The target is a bacterial type II toxin-antitoxin system mRNA interferase toxin of the RelE/StbE family.

Target sequence: MWQVLFTEKSEQEIKSSIKKGDISEDDMRVISIWIKQVKKHGPESLGQNSNWNDHALDRQWSGHRASNYSFNGRIIYRVDGKKIIVKVVRITPDHDYS

Starting nanobody, numbered sequentially along the chain: EVQLVESGGGLVQPGGSLRLSCAASGFTSNLAEIAWFRQAPGKEREGVSGISPLFGLTYYADSVKGRFTISSDNAKNTVYLQMNSLRPEDTAVYYCARSDEFVYGLLSPEDLDYWGKGTLVTVSS

This is the structural model for those sequences.
């Protein structure tokens, strides 16, 4: 079974975003579905549903991947063995992950 | 290996209070939905309260809002249910349970992956 870990920074970002209204109830449900999917079936399974738009990142995020939890909301993570380490959960413009 | 152990049940008079504890051990993920359920004789197990540490959210069944408070102590890996203004209809076996996934709102029994053995709460004159 895969292990999903959130960095302290990403946890604080999630809580702050909920307080600001940047992560809605529907977004929280989608994030939890993403977590369940990768825990049970691994990160490669995200490619089975095009709505995740899961893809590798480059430049300063080389070695990381992104999935969509909403139109503008992104989960940025990396894979380390059987661990998935979530670094960023926030609203970003398309193609701007800085 | 994972383990959930409830404590704090007992006999109390109507209007009284009890504090239930759920000690968790063996879990390696910082992802957990932890919930309290209860089952009265002849009834289905029902959700009472839940806590989502990742999202900083708490949930309550309508029947316990304003009387029960869920909280957690991450240093002790323990979740608490403070039950105030207890009524005879609160008499039940109370179970602590954990899900490996977030479900917004109060959890259903089908959402839980791990269960404690339960602690009896009796509210009677």
């Amino acid at each position: 079974m895969w292990q999903v870990l959130f960095t302290e920074k990403s946890e604080q970002e999630i809580k702050s975003s909920i307080k600001k209204g940047d992560i809605s109830e529907d977004d929280m449900r989608v994030i939890s579905i993403w977590i369940k999917q990768v825990k049970k079936h691994g990160p490669e399974s995200l490619g089975q549903n095009s709505n995740w738009n899961d893809h590798a990142l480059d430049r300063q995020w080389s070695g990381h991947r992104a999935s969509n939890y909403s139109f503008n909301g992104r989960i940025i993570y990396r894979v380390d063995g059987k661990k998935i380490i979530v670094k960023v959960v926030r609203i970003t413009p398309d193609h701007d992950y800085s | 290996e994972v383990q959930l152990v409830e404590s704090g049940g007992g006999l109390v008079q109507p209007g009284g209070s009890l504090r239930l504890s759920c000690a968790a051990s063996g879990f390696t993920s910082n992802l957990a939905e932890i919930a309290w359920f209860r089952q009265a004789p002849g009834k289905e197990r029902e959700g009472v309260s839940g806590i989502s540490p990742l999202f900083g959210l708490t949930y309550y069944a309508d029947s316990v809002k304003g009387r029960f408070t869920i909280s957690s102590d991450n240093a002790k890996n323990t979740v608490y249910l403070q039950m105030n203004s207890l009524r005879p209809e609160d008499t039940a076996v109370y179970y602590c349970a954990r899900s490996d996934e977030f479900v917004y709102g109060l959890l259903s029994p089908e959402d839980l992956d791990y269960w404690g053995k339960g602690t009896l709460v009796t509210v009677s004159s």

All structures and binding effects here are computed predictions, with no experimental measurement behind them.

The first round puts proline in place of the binder's Phe102, a CDR3 residue that packs against target Met28 and Ser32 and forms a backbone hydrogen bond to Ser32. With proline in place, predicted binding is about the same as for the reference, the best design so far, which remains the starting nanobody. Pro102 keeps the hydrogen bond and touches target Ile35, a contact that may offset the lost packing.

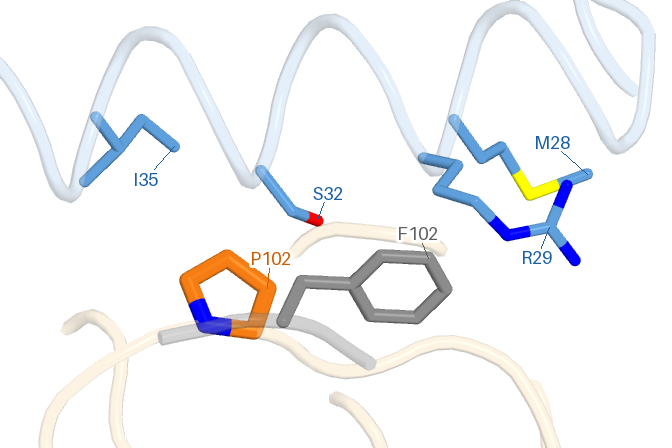
Proline (orange) in place of Phe102 (gray), with target Met28, Arg29, Ser32 and Ile35 (blue). These views use one predicted model apiece and draw its polar contacts as dashes; the discussion ignores those that don't recur across predictions.

Round two places tyrosine in place of the binder's Phe55, a CDR2 residue lying against target Ile14, Ile18, Met28 and Ile31. The variant shows a predicted loss in affinity and is dropped. It has no reliable pose, but a plausible cause is the cost of burying a hydroxyl among nonpolar side chains.

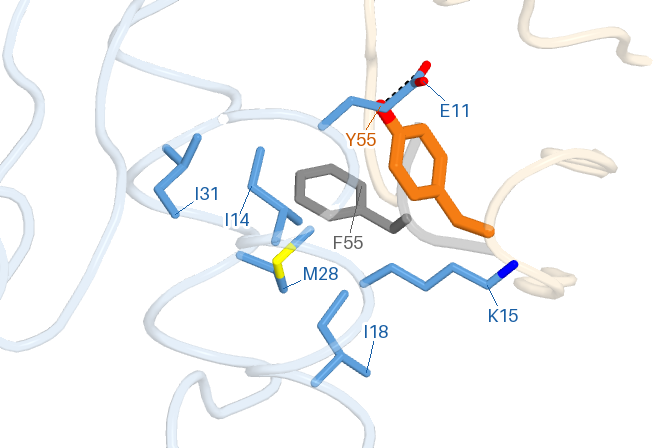
Tyrosine in place of Phe55, with target Ile14, Ile18, Met28 and Ile31.

Methionine in place of the binder's Phe55 comes next, at the same hydrophobic patch. Of the two designs, the reference is predicted to bind better and is retained. The variant cannot be placed with confidence. Since methionine is also nonpolar, the patch probably favors the shape and rigidity of the phenyl ring as well as its hydrophobicity.

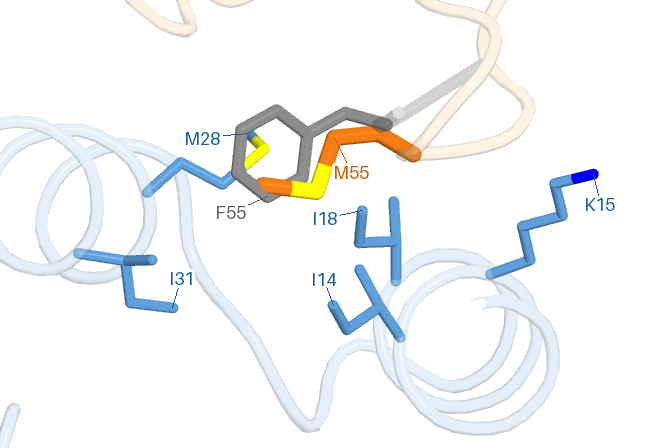
Methionine in place of Phe55, with target Ile14, Ile18, Met28 and Ile31.

Round four has lysine in place of the binder's Leu54, which packs from CDR2 onto target Phe6 and Ile14. Predicted binding is weaker than for the reference, and the edit is discarded. No dependable pose emerges, though a charged amine is likely a poor partner for these two nonpolar residues.

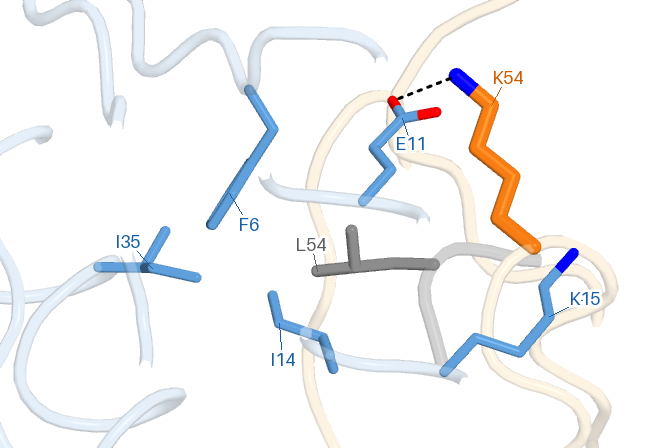
Lysine in place of Leu54, with target Phe6, Glu11, Ile14 and Lys15.

Round five tests asparagine in place of the binder's Tyr104, a CDR3 residue that hydrogen-bonds to target Glu25 and lies along Glu25, Met28 and Arg29. Computed affinity is essentially unchanged, so the reference stands. Asn104 keeps both interactions with Glu25 and gives up the other packing, suggesting that the ring contributes little overall.

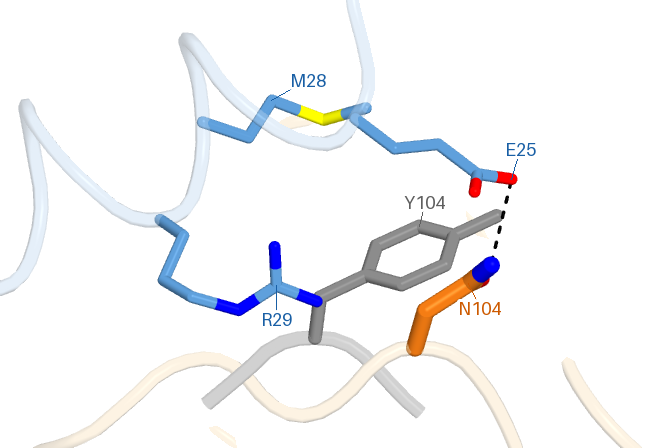
Asparagine in place of Tyr104, with target Glu25, Met28 and Arg29.

In round six, the edit is proline in place of the binder's Leu57, a CDR2 residue resting on target Met28. The reference is the better predicted binder and is kept. The variant's pose is uncertain. Proline has a shorter reach and restricts the backbone, either of which could disturb the fit against Met28.

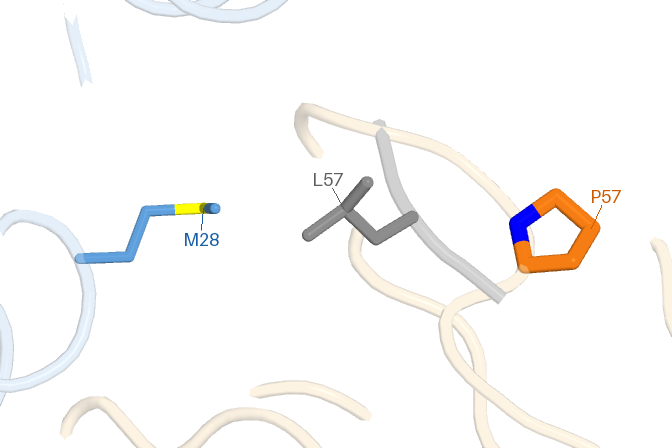
Proline in place of Leu57, overlaid on the earlier pose, with target Met28.

Round seven turns to CDR1, with methionine in place of the binder's Leu31, which touches target Val4, Phe6 and Ile35. Modelled binding roughly matches that of the reference, and leucine stays. Met31 packs only against Ile35, so a nonpolar residue here can apparently give up some contacts at little cost.

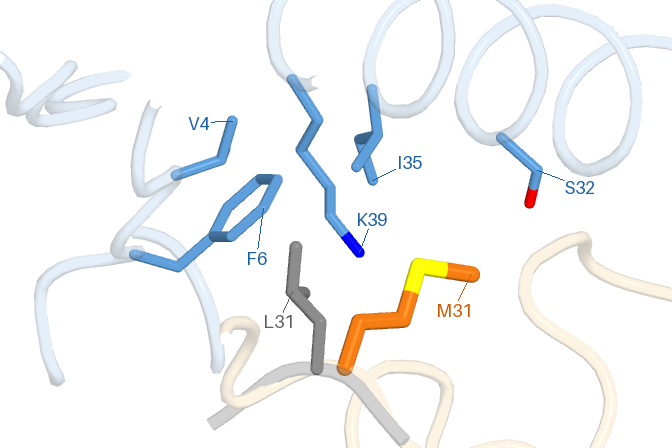
Methionine in place of Leu31, with target Val4, Phe6 and Ile35.

Round eight introduces aspartate in place of the binder's Asn30, a CDR1 residue with no persistent target contact. The result is a predicted loss in affinity, and the edit is set aside. No trustworthy pose is available to explain it, although the new negative charge might be repelled by nearby target Glu11.

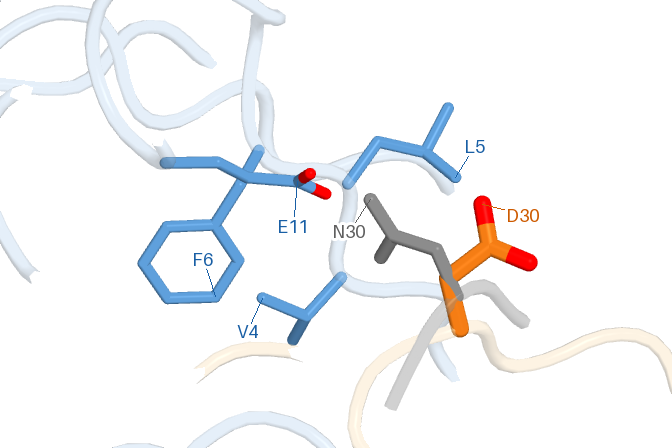
Aspartate in place of Asn30, overlaid on the earlier pose, with target Val4, Leu5, Phe6 and Glu11.

Round nine puts glycine in place of the binder's Asp100, a CDR3 residue joined to target Lys39 by a backbone hydrogen bond. The comparison favors the reference for predicted binding, so aspartate remains. The variant's position on the target is unresolved. Glycine may loosen the loop, and it removes a negative charge near target lysines.

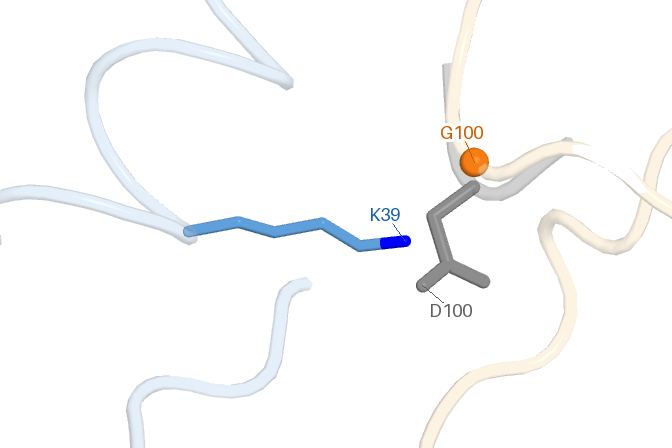
Glycine in place of Asp100, with target Lys39.

Round ten tries isoleucine in place of the binder's Leu31, the residue against target Val4, Phe6 and Ile35. With isoleucine in place, predicted binding is stronger, and this variant becomes the reference. Ile31 packs on Phe6 and Ile35, while the binder's Tyr104 loses its hydrogen bond to target Glu25 and its contact with Met28. These losses do not explain the gain. The more constrained, beta-branched side chain may fit better than leucine or methionine.

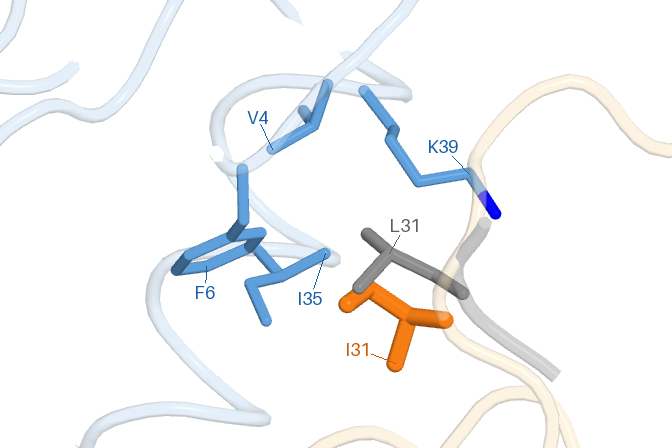
Isoleucine in place of Leu31, with target Val4, Phe6, Ile35 and Lys39.

Round eleven has isoleucine in place of the binder's Val103, a CDR3 residue without a stable contact to the target. Computed affinity falls, and the edit is dropped. Ile103 makes no lasting contact either, but the binder loses Ser29's packing on target Lys39 and Phe102's backbone hydrogen bond to target Ser32. The extra bulk may act indirectly, by shifting the loop.

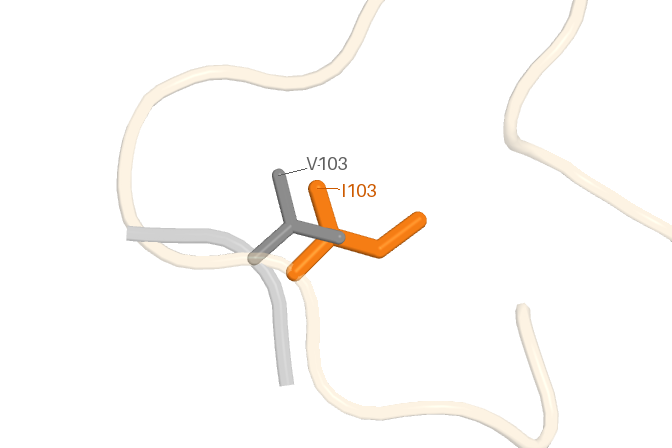
Isoleucine in place of Val103, with no target residue close enough to draw.

Round twelve places aspartate in place of the binder's Glu101, which packs against target Lys36 from CDR3 and forms a salt bridge with it. Of the pair, the reference is expected to bind better and is retained. The variant yields no reliable pose. Its charge is unchanged, so the shorter side chain probably struggles to reach the lysine.

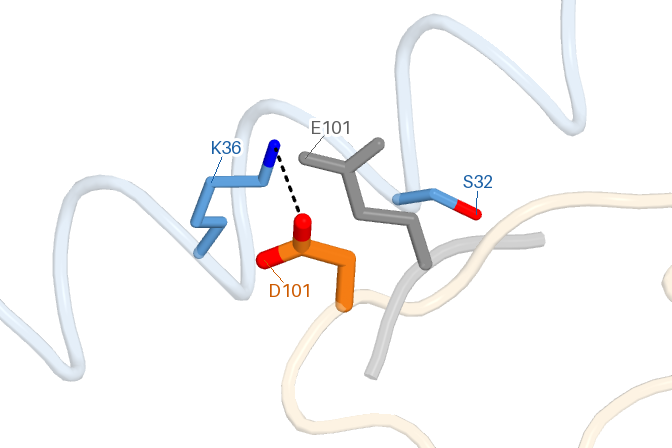
Aspartate in place of Glu101, with target Ser32 and Lys36.

Round thirteen tests leucine in place of the binder's Phe102, which now packs on target Met28 and Arg29 and keeps its backbone hydrogen bond to Ser32. Predicted binding is weaker than for the reference, so phenylalanine stays. The pose is uncertain. Proline was tolerated here earlier, so a possible reading is that leucine offers neither phenylalanine's flat surface nor proline's backbone restraint.

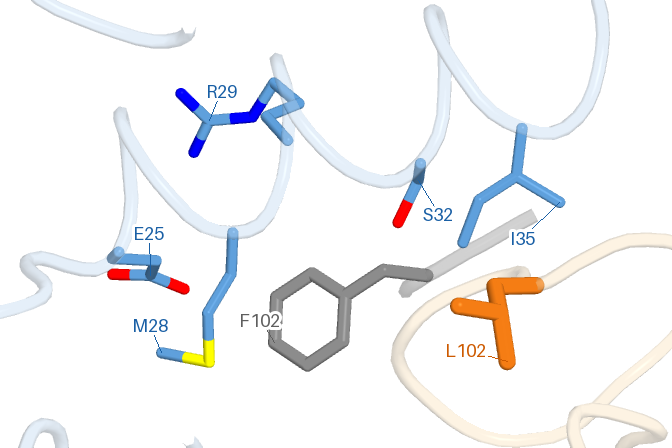
Leucine in place of Phe102, with target Met28, Arg29 and Ser32.

In round fourteen, the edit is leucine in place of the binder's Phe55, currently against target Ile14, Ile18 and Met28. It brings a large predicted loss in affinity and is discarded. The variant cannot be confidently positioned. Together with the tyrosine and methionine results, this suggests that the patch favors a fully nonpolar aromatic ring.

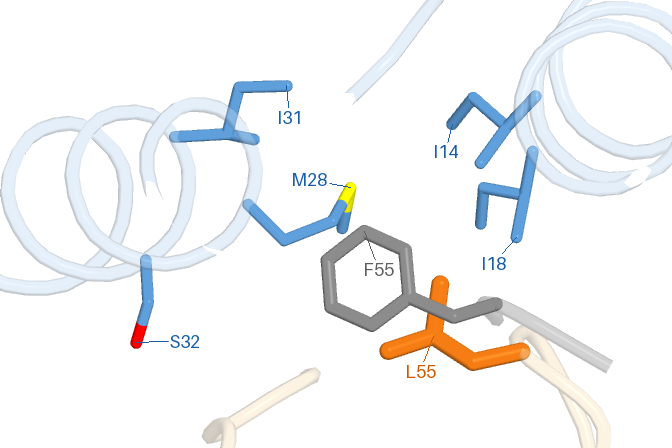
Leucine in place of Phe55, with target Ile14, Ile18, Met28 and Ile31.

Round fifteen introduces valine in place of the binder's Ser29, a CDR1 residue touching target Lys39. The variant is the better predicted binder and becomes the reference, carrying Val29 and Ile31. Val29 itself has no steady target contact. However, the binder's Ile31 trades target Ile35 for Lys39, and its Asp100 gains a salt bridge to target Lys36. In CDR2, Pro53 loses a backbone hydrogen bond to target Lys15, and Leu54 loses a contact with target Glu11. The benefit is probably indirect, through resettled loops and the new charge pair.

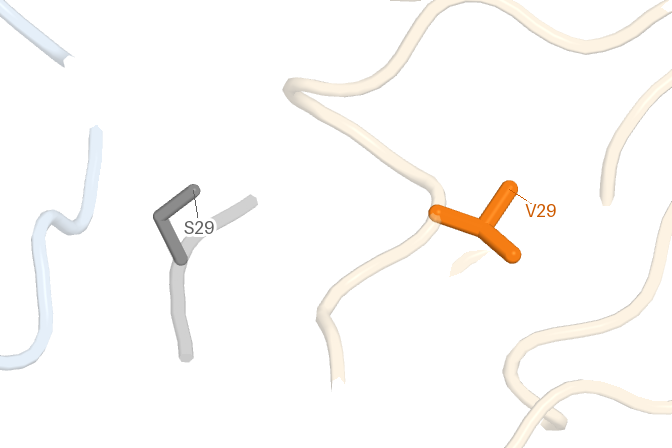
Valine in place of Ser29, with the old binder overlaid on the new pose and no target residue close enough to draw.

Round sixteen applies lysine in place of the binder's Leu54 to this reference, where leucine still packs on target Phe6 and Ile14. Predicted binding is much weaker, and the edit is not kept. The pose shifts, with Lys54 forming a salt bridge to target Glu11 and a backbone hydrogen bond to Lys15. The binder's Phe55, Leu57 and Glu101 gain contacts with target Glu11, Ile18 and Lys39, respectively. Its Asn30 loses a hydrogen bond to Glu11, and its Ile31 leaves Phe6 and Lys39. The new interactions apparently cannot repay the lost hydrophobic packing around target Phe6.

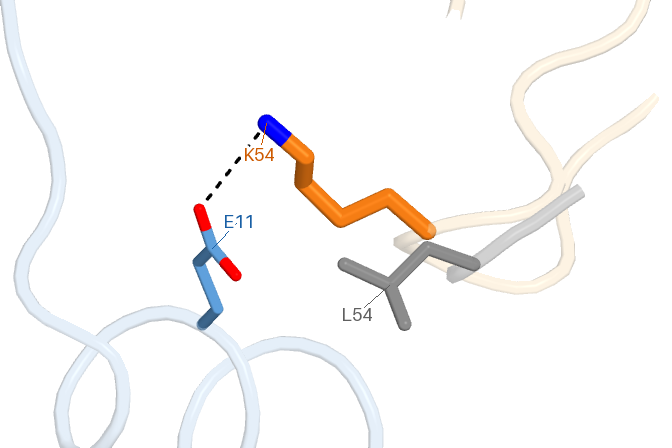
Lysine in place of Leu54, with target Glu11 and the old binder overlaid on the new pose.

Round seventeen puts glycine in place of the binder's Tyr104, which by now packs only on target Glu25. Affinity is predicted to rise, and the edit joins Val29 and Ile31 in the reference. Gly104 only grazes Glu25, while the binder's Phe102 gains packing against it. As with asparagine, the ring seems dispensable, and removing the side chain may give Phe102 room to settle.

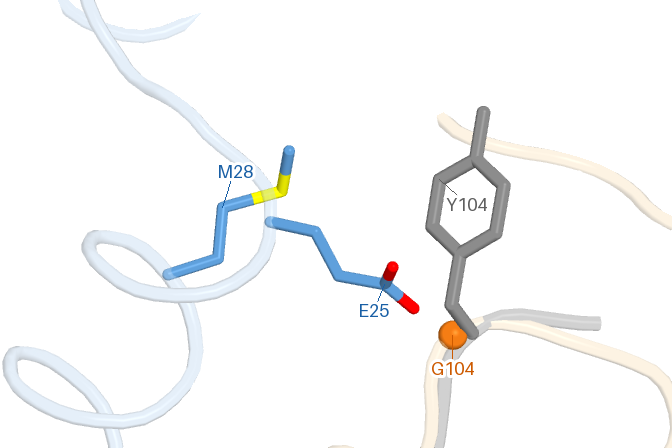
Glycine in place of Tyr104, with target Glu25 and Met28.

Round eighteen tests arginine in place of the binder's Leu54, again the partner of target Phe6 and Ile14. The reference is by far the better predicted binder and is retained. The variant has no dependable pose. Like lysine, arginine probably suffers from bringing a long, charged side chain to a nonpolar surface.

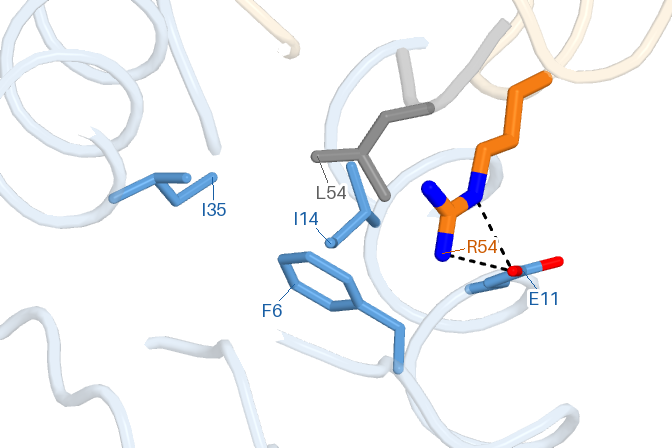
Arginine in place of Leu54, with target Phe6, Glu11, Ile14 and Ile35.

The best design overall carries valine in place of Ser29, isoleucine in place of Leu31 and glycine in place of Tyr104. It is predicted to bind far better than the starting nanobody, with a confidently modelled interface.

Final sequence: EVQLVESGGGLVQPGGSLRLSCAASGFTVNIAEIAWFRQAPGKEREGVSGISPLFGLTYYADSVKGRFTISSDNAKNTVYLQMNSLRPEDTAVYYCARSDEFVGGLLSPEDLDYWGKGTLVTVSS

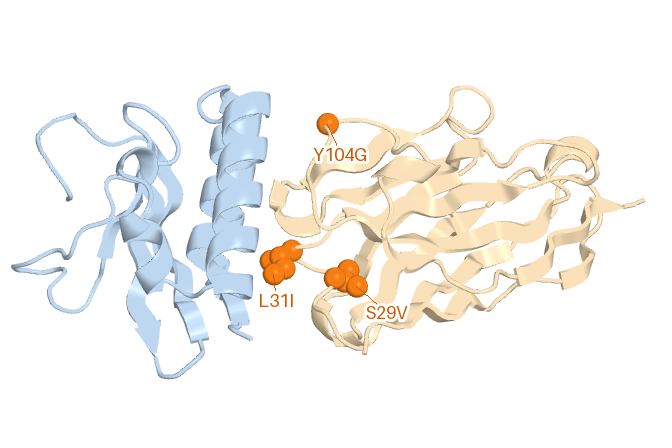
The final complex, with the target in pale blue, the binder in pale orange and the side chains that differ from the start as orange spheres.

Against this target, the predictions favor a hydrophobic core supplied by CDR2: Leu54 on target Phe6 and Ile14, Phe55 on target Ile14, Ile18, Met28 and Ile31, and Leu57 on target Met28. In CDR1, they favor a branched, nonpolar Ile31 against target Phe6 and Lys39, a neutral Asn30 hydrogen-bonded to target Glu11, and valine at position 29, outside the direct contacts. In CDR3, they favor acidic Asp100 and Glu101 paired with target Lys36, and Phe102 across target Glu25, Met28 and Arg29, with glycine at position 104.

On the binder, the predictions argue against positive charge at 54, a hydroxyl or a non-aromatic side chain at 55, proline at 57 and negative charge at 30. They also disfavor glycine at 100, a shorter acid at 101, leucine at 102 and added bulk at 103.